# Designing a minibinder against a HicB family antitoxin

## The target and its site

The target was a HicB family antitoxin from a type II toxin-antitoxin system of Bacteroidota, possibly a single domain of the full protein.

Target sequence: MRKLRAIISKGPEDYGAWIEKFPGVYGAGETVAEAKKNLKEGLKLYVKHNEVPDWLKNKEYVVIYKYDSQSFLNYFKGIFTNAALERLSGINQRQINHYATGRKKPRPEQLKKLEIGIHKLAGELLAVEL

Starting minibinder, 86 residues: DEEEKERLFWKVGRVQRLYIRAERDEELRRDLEVLKRIDRLMERTIRDLREFIDSTGDDDEIEEFKNMINFLEPLRKELEELIKKN

The two are predicted to dock like this:
């Protein structure tokens, strides 16, 4: 299965989305969810108006999203409290709030702590039976 | 310059969002004043992108901005068809 890597980033007024290493597919929104939806609409338009490989026409791909920290934290705020993110990452809640508002940018090692924490949780969730 | 490059990049997404919202809203997609305003914004954005391409010697910037134009031109064609239906 081919992978399309989509970048999600907070711009000056709204969120933007685009596909990395791909000719010109964009989306924007006042929320990350809207930007992701509009990116998919942009891809549909691209397929409609361009000669494309069969795998793209047939939707034989998955989209991998790379978020900046502000986009990630705001997109997932309905799932994770700041306290939960602290438990997962070791980053204190005040710093997480600064990252979410854009007041501070996390260093690469802080981004890695967040990523490791959420991946560890994902592994634990896969082991759950109900 | 870097400030103008960044402004144009984010403007591409904004004009796309405006079109999608107008196309999906039952009132807005029949509002010729709104649709024509969006069309003028798309035209101006495409023109500004072309002017930037003509003013830069950076091959990566040229390719990036050509990709933006190639994205917006079909979108504007869809908008022109929507205008024609009214």

The target's site combined strands, including Trp18 and Tyr26, with a helix running past Glu34, Glu41, Leu45 and His49. The binder faced it with helices 1 and 4. All structures here were modeled, and all binding outcomes were predicted from those models, not measured.

Each trial made substitutions in the template, meaning the best design so far, and was compared with it. The starting design served as the first template.

## Trial 1: M68I and F71Y

Together, M68I and F71Y made predicted binding much weaker. In helix 4, Met68 had rested against target Tyr26, while Phe71 covered target Gly24, Val25, Tyr26 and Gly42. Ile68 only grazed the target, and Tyr71 gave up Val25 and Tyr26 while reaching Tyr46. Both positions thus let go of Tyr26, a plausible cause of the decline.

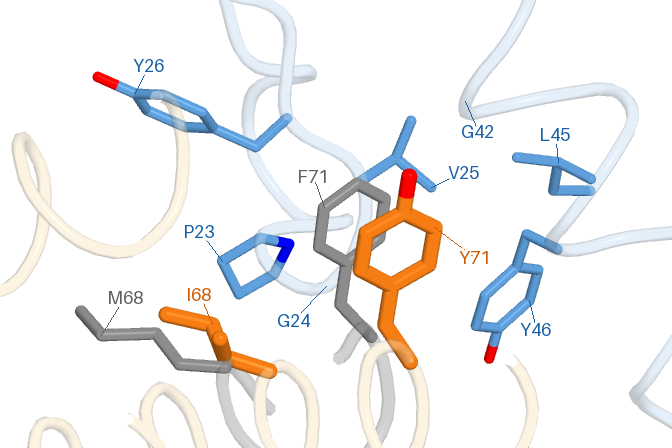
F71Y and M68I near target Gly24, Tyr26 and Tyr46, with old side chains gray, new ones orange and target residues blue. The close-ups each come from a single predicted structure, whose polar contacts are dashed; the text goes by what most predictions agree on, which may be fewer bonds.

## Trial 2: F9Y, R17K and M68I

The variant with F9Y, R17K and M68I underperformed badly in silico. In the template, helix 1 placed Phe9 against target Trp18 and Tyr26, and Arg17 in salt bridges with target Asp14 and Glu30. Lysine keeps the charge but lacks arginine's broad hydrogen-bonding group. No reliable pose emerged, so contacts could not explain the result.

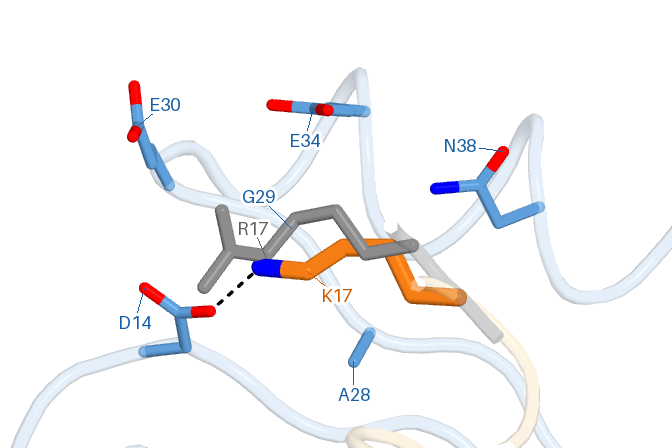
R17K with target Asp14, Ala28, Glu30 and Glu34.

## Trial 3: I20Y, F71E and L75I

Combining I20Y, F71E and L75I was predicted to be very damaging. Binder Ile20 had lain against target Asn38 and Glu41, and binder Leu75 against target Leu45. The variant's placement was uncertain, but a charge at position 71 would probably be costly on the nonpolar patch that phenylalanine had covered.

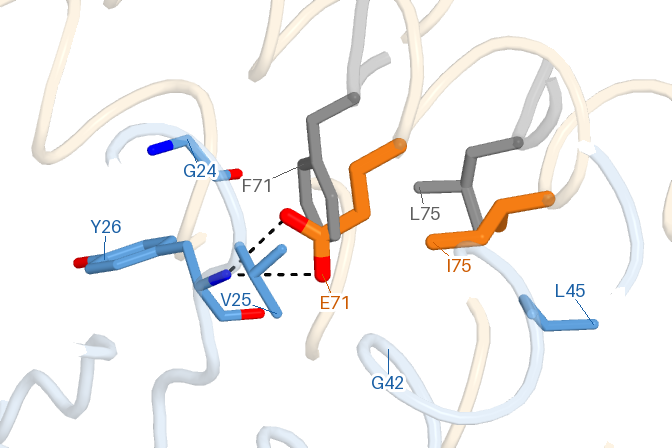
F71E and L75I beside target Val25, Tyr26, Gly42 and Leu45.

## Trial 4: E64A, N67W and M68L

With E64A, N67W and M68L, the design was expected to be a far weaker binder. In helix 4, Asn67 had touched target Pro23, whereas Trp67 spread from target Glu20 to Gly24 and hydrogen-bonded to the Phe22 backbone. However, neither Ala64 nor Leu68 kept a steady contact, and binder Phe71 slipped off target Val25 and Gly42. The new surface apparently did not repay the lost packing.

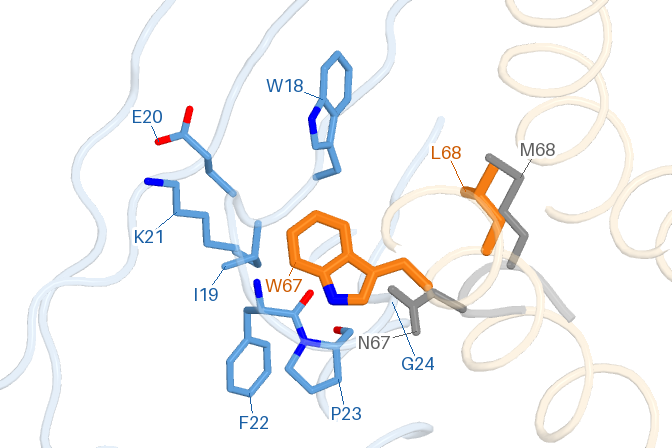
N67W and M68L near target Glu20, Lys21, Phe22, Pro23 and Gly24.

## Trial 5: G13H, Q16E and P74V

Predicted binding was weaker after G13H, Q16E and P74V. Binder Gln16 had hydrogen-bonded to the backbone of target Tyr26, Ala28 and Asn38; glutamate, whose charged side chain cannot donate such bonds, kept only the Ala28 link. Val74 retained proline's partners, target Leu45 and His49. Where Gly13 had scarcely met the target, His13 pressed on target Gly16 and Tyr26, perhaps crowding out binder Phe9 and Val12, which both left Tyr26.

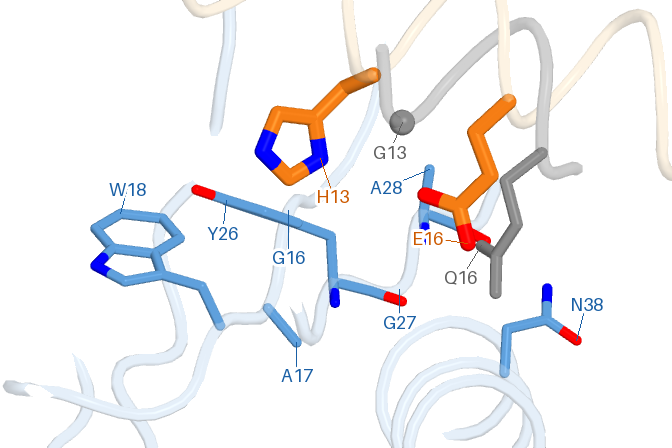
Q16E and G13H with target Gly16, Tyr26, Ala28 and Asn38.

## Trial 6: R14N, R24I and F71M

R14N, R24I and F71M were predicted to destabilize the complex severely. In helix 1, Arg14 and Arg24 had formed salt bridges with target Glu13 and Glu41, respectively. The variant removed both charges and exchanged a flat ring at position 71 for a flexible chain. Without a dependable pose, these effects could not be separated.

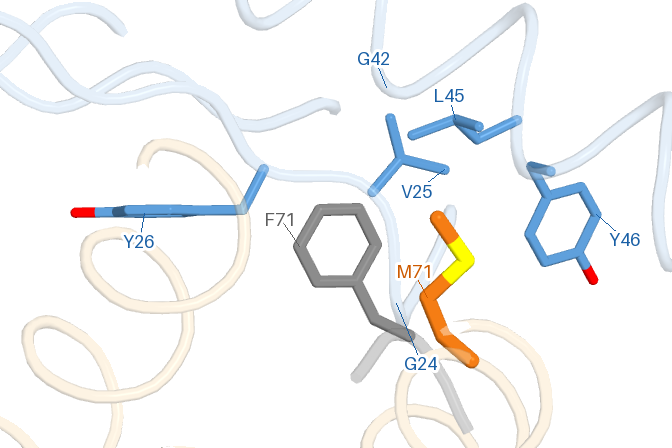
F71M among target Gly24, Val25, Tyr26 and Gly42.

## Trial 7: F9Y and F71Y

The pair F9Y and F71Y fell far behind the template in silico. Each added just a hydroxyl to a ring that had touched target Tyr26. A buried hydroxyl needs both room and a hydrogen-bond partner, but the model was too uncertain to show whether either ring lacked them.

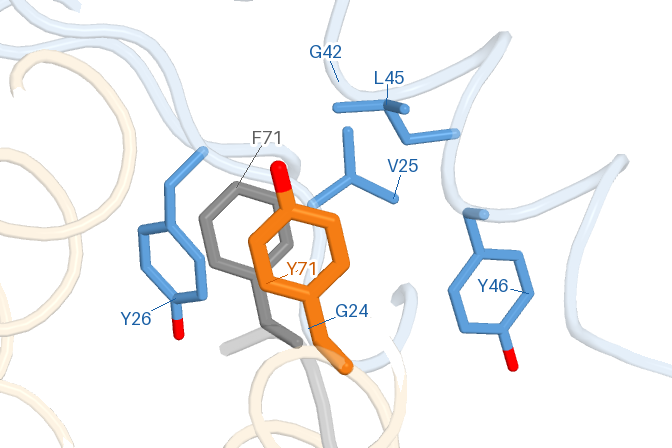
F71Y near target Val25, Tyr26, Gly42 and Tyr46.

## Trial 8: W10S, R21Y and N67Q

A much weaker binder was expected from W10S, R21Y and N67Q. Binder Trp10 had covered target Ser9 through Pro12 and Gly16, and binder Arg21 had paired with target Glu30 and Glu34. Serine could hardly replace so broad a ring, although this remained an inference because no convincing pose was found.

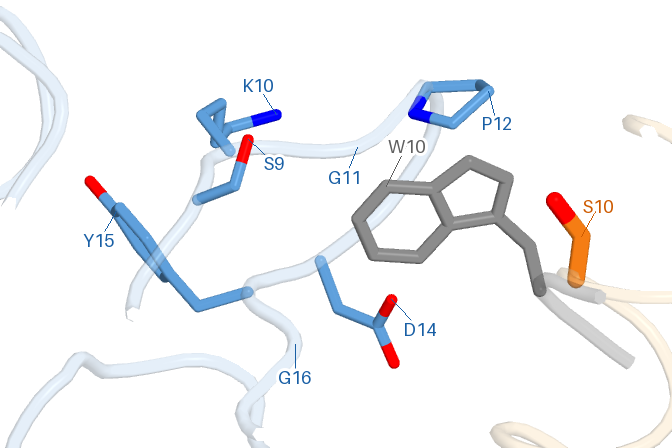
W10S, with the variant laid onto the earlier design's pose, near target Ser9, Lys10, Gly11 and Pro12.

## Trial 9: I20V and R21Q

I20V with R21Q greatly weakened predicted binding. The shorter Val20 only brushed target Asn38, and neutral Gln21 made no salt bridges with target Glu30 or Glu34. Nearby, binder Arg24 lost its hold on target Glu41. This stretch of helix 1 seemed to loosen as a whole, so neither substitution could be singled out.

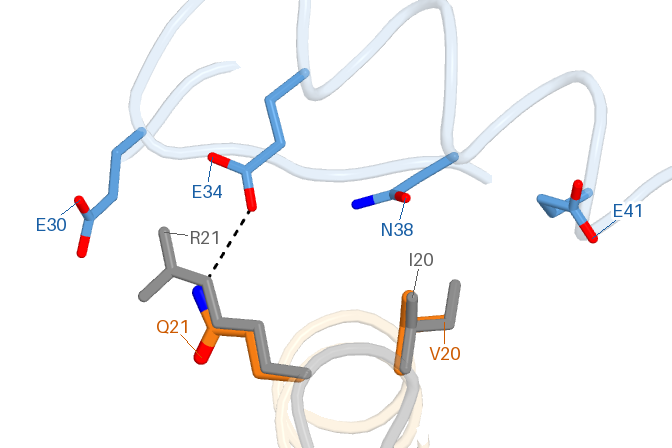
R21Q and I20V opposite target Glu30, Glu34, Asn38 and Glu41.

## Trial 10: R14A, I20L and F71Y

The combination of R14A, I20L and F71Y was predicted to be highly damaging. It removed the charge facing target Glu13, reshaped the side chain against target Asn38 and Glu41, and again placed a hydroxyl at position 71. No trustworthy arrangement was obtained to show which mattered.

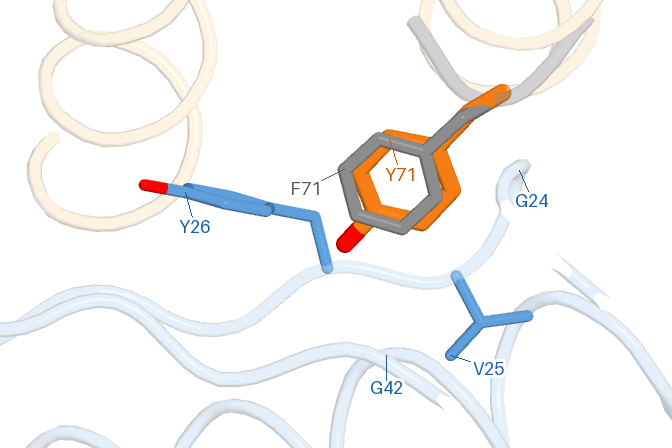
F71Y with target Gly24, Val25, Tyr26 and Gly42.

## Trial 11: R14H, E64F and E78Q

After R14H, E64F and E78Q, the design underperformed by a wide margin in silico. Late in helix 4, Glu78 had made a salt bridge with target Lys48 and a hydrogen bond with His49. Glutamine cannot form that salt bridge, and histidine is a poor stand-in for Arg14's charge. The pose was unresolved, leaving these explanations and the role of Phe64 open.

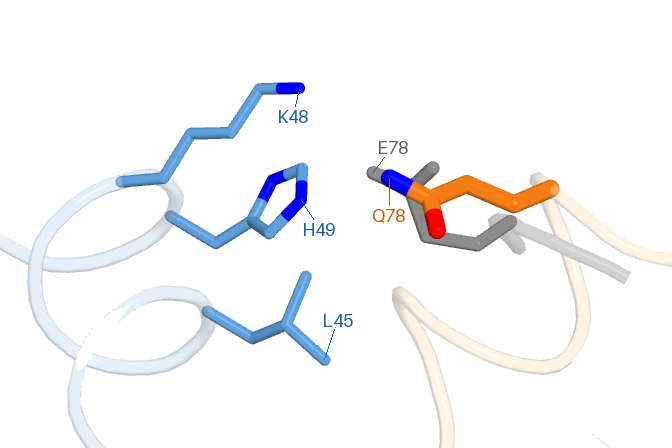
E78Q beside target Leu45, Lys48 and His49.

## Trial 12: R17K, F71V and L75V

Substituting R17K, F71V and L75V was predicted to destabilize the complex greatly. Binder Lys17 kept the salt bridge with target Asp14 but lost the one with Glu30. Val75 still reached target Leu45, whereas Val71 abandoned phenylalanine's patch and met only target Tyr46. Valine was probably too small to span the space between strand and helix.

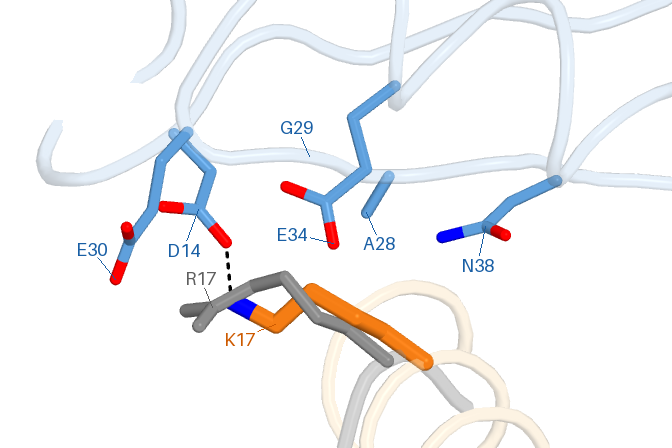
R17K near target Asp14, Glu30 and Glu34.

## Trial 13: W10H, R21K and F71Y

For W10H, R21K and F71Y, predicted binding was far weaker. Binder His10 touched target Ser9, Gly11 and Trp18, while binder Lys21 found no lasting partner. Tyr71 again left target Val25 for Tyr46, and binder Glu78 lost its salt bridge with target Lys48. The hydroxyl may have shifted helix 4, although helix 1 had changed too.

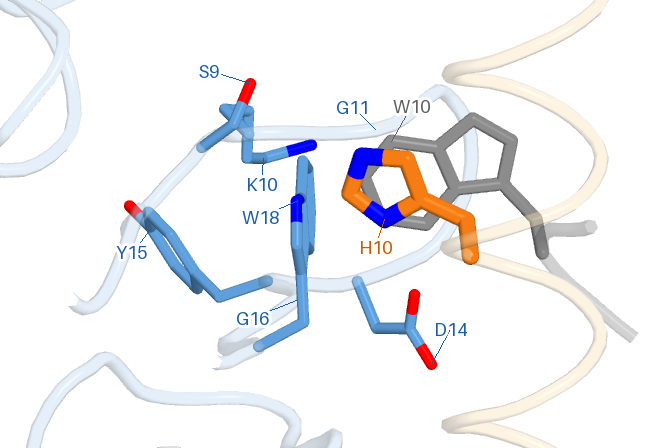
W10H with target Ser9, Gly11 and Trp18.

## Trial 14: F9I, R17A and F71Y

F9I, R17A and F71Y yielded what was expected to be a much weaker binder. Besides altering position 71, they removed the ring against target Trp18 and Tyr26 and the charge paired with target Asp14 and Glu30. The binder could not be placed with confidence, so the responsible loss was unknown.

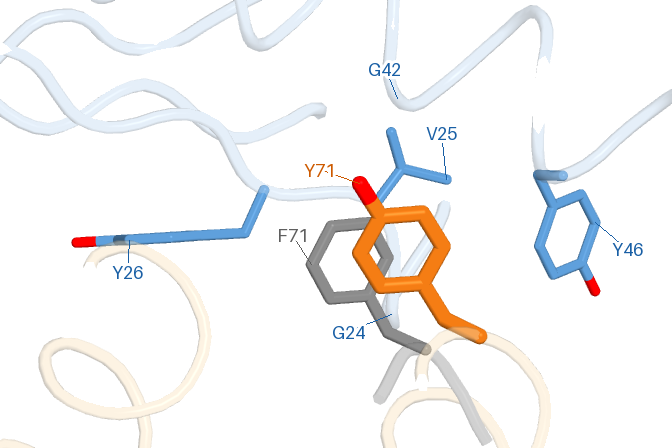
F71Y near target Gly24, Tyr26, Gly42 and Tyr46.

## Trial 15: W10H, R21K and R24K

With W10H, R21K and R24K, the design outperformed the template in silico. Binder His10 left tryptophan's contacts with target Gly11 and Pro12, reached Tyr15 and Trp18, and hydrogen-bonded to Asp14, with which binder Arg14 now formed a salt bridge. Lys24 kept the salt bridge to target Glu41 without arginine's close approach to the like-charged target Lys37. Binder Lys21 again had no steady contact, so Arg21's salt bridges appeared dispensable here, as did binder Gln16's lost bonds to target Tyr26 and Ala28.

Trial 13 had shared W10H and R21K, so the contrast pointed to keeping Phe71, gaining Lys24, or both. All three substitutions were carried into the new template.

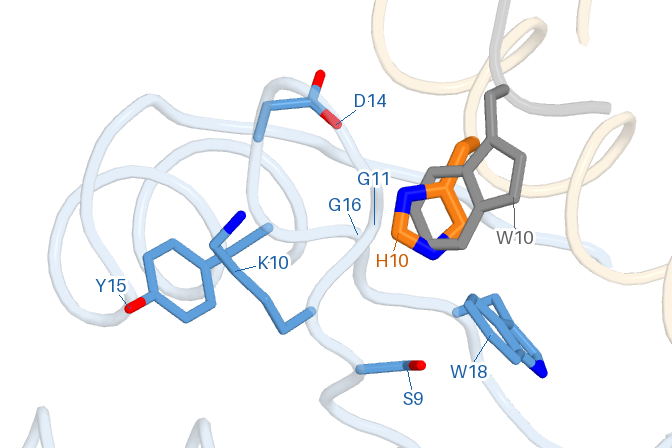
W10H among target Ser9, Asp14, Tyr15 and Trp18.

## Trial 16: E6L and F9Y

Adding E6L and F9Y was predicted to be advantageous. In helix 1, Leu6 gave up glutamate's hydrogen bond to target Ser9 but stayed against Trp18, a ring well suited to a nonpolar neighbor. Tyr9 kept phenylalanine's contacts with target Trp18 and Tyr26 and extended to Glu20. Binder His10 now hydrogen-bonded to Ser9, and binder Glu63 gained a salt bridge with target Lys21.

F9Y had fared poorly in trials 2 and 7, suggesting that its companions or the older template were responsible. Neither substitution was tested alone, and both joined the template.

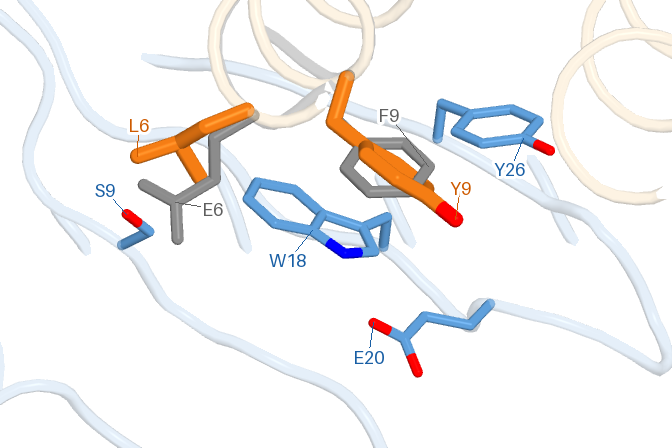
F9Y and E6L with target Ser9, Trp18, Glu20 and Tyr26.

## Trial 17: D60H and F71N

Predicted binding became much weaker with D60H and F71N. Binder Asp60 had only skimmed target Lys21, and His60 made no stable contact. Asn71 touched target Gly24 and Tyr46 and hydrogen-bonded to Asn50, but surrendered Val25, Tyr26 and Gly42. Binder Arg17 also lost its salt bridge with target Glu30. A polar bond seemed poor compensation for the ring's packing.

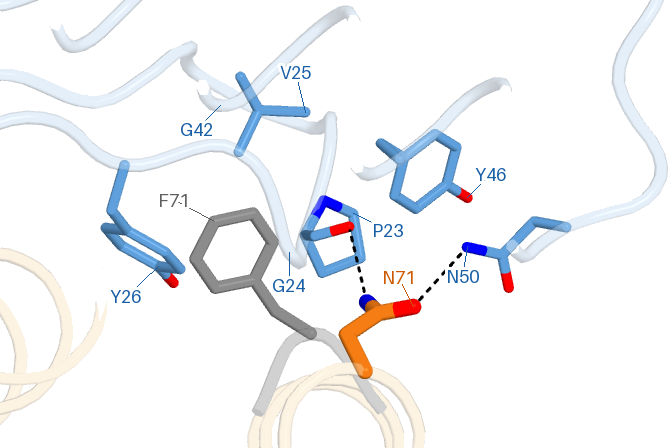
F71N near target Val25, Tyr26, Tyr46 and Asn50.

## Trial 18: G13S and M68W

The substitutions G13S and M68W were predicted to be severely damaging. Binder Gly13 had sat lightly against target Tyr26 through Ala28, and Met68 had packed against Tyr26 while hydrogen-bonding to it through its own backbone. Larger residues might have crowded this strand, but no credible pose was available to check.

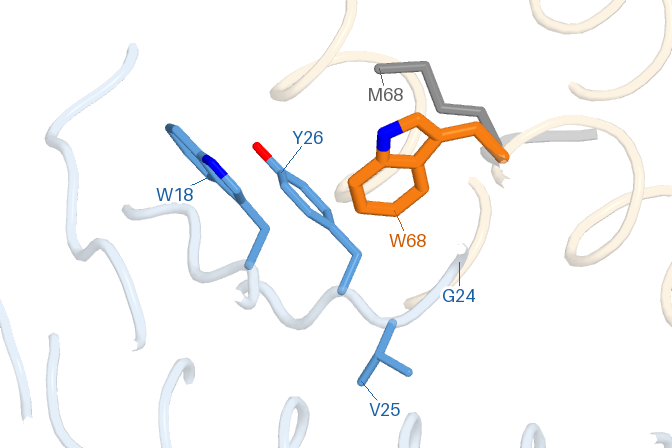
M68W beside target Trp18, Val25 and Tyr26.

## Trial 19: V12I and L75A

V12I and L75A left the design far behind the template in silico. Isoleucine added bulk where binder Val12 had met target Tyr26, while alanine removed most of the side chain that had reached target Leu45. With the pose uncertain, neither crowding nor lost packing could be established.

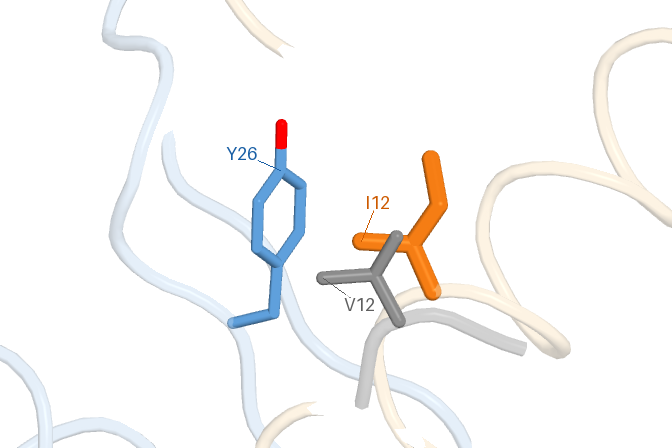
V12I next to target Tyr26.

## The resulting design

The best design came from trial 16 and carried E6L, F9Y, W10H, R21K and R24K. Its interface was modeled with confidence, and its predicted binding was far stronger than that of the starting design.

Final sequence: DEEEKLRLYHKVGRVQRLYIKAEKDEELRRDLEVLKRIDRLMERTIRDLREFIDSTGDDDEIEEFKNMINFLEPLRKELEELIKKN

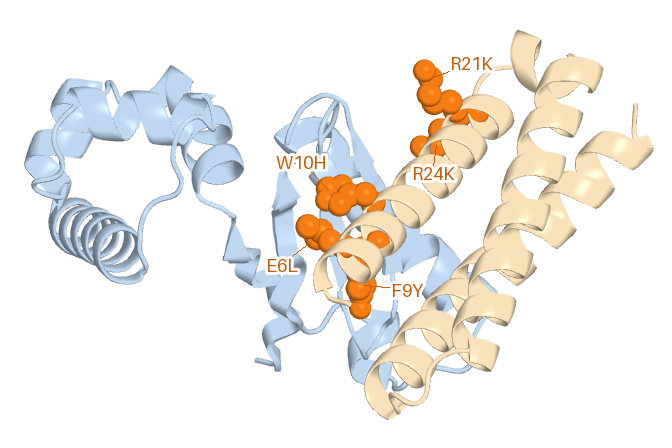
The whole final complex, with the target pale blue, the binder pale orange and side chains that differ from the start as orange spheres.

## What this target wants from a binder

The predictions favored close packing around target Tyr26, supplied by binder Tyr9, Val12, Met68 and Phe71, with a small Gly13 alongside. Phenylalanine at position 71 was the most consistent preference: every variant replacing it fared much worse in silico, even with tyrosine. Replacing Met68 also always accompanied a large predicted loss. Because substitutions came in groups, these preferences remained inferences.

Elsewhere, the favored design set Leu6, Tyr9 and His10 against target Trp18, Ile20 against target Glu41, and Leu75 against target Leu45. Its Gln16 hydrogen-bonded to the backbone of target Asn38. Complementary charges surrounded this packing: binder Arg14, Arg17 and Lys24 met target Asp14, Glu30 and Glu34, and Glu41, respectively, while binder Glu63 and Glu78 met target Lys21 and Lys48.

The predictions argued against polar or smaller residues at position 71, added bulk at 13, reshaping at 20 or 75, and losing the charged partners at 14, 17 or 78. New contacts did not appear worthwhile when they came at the expense of the packing around target Tyr26.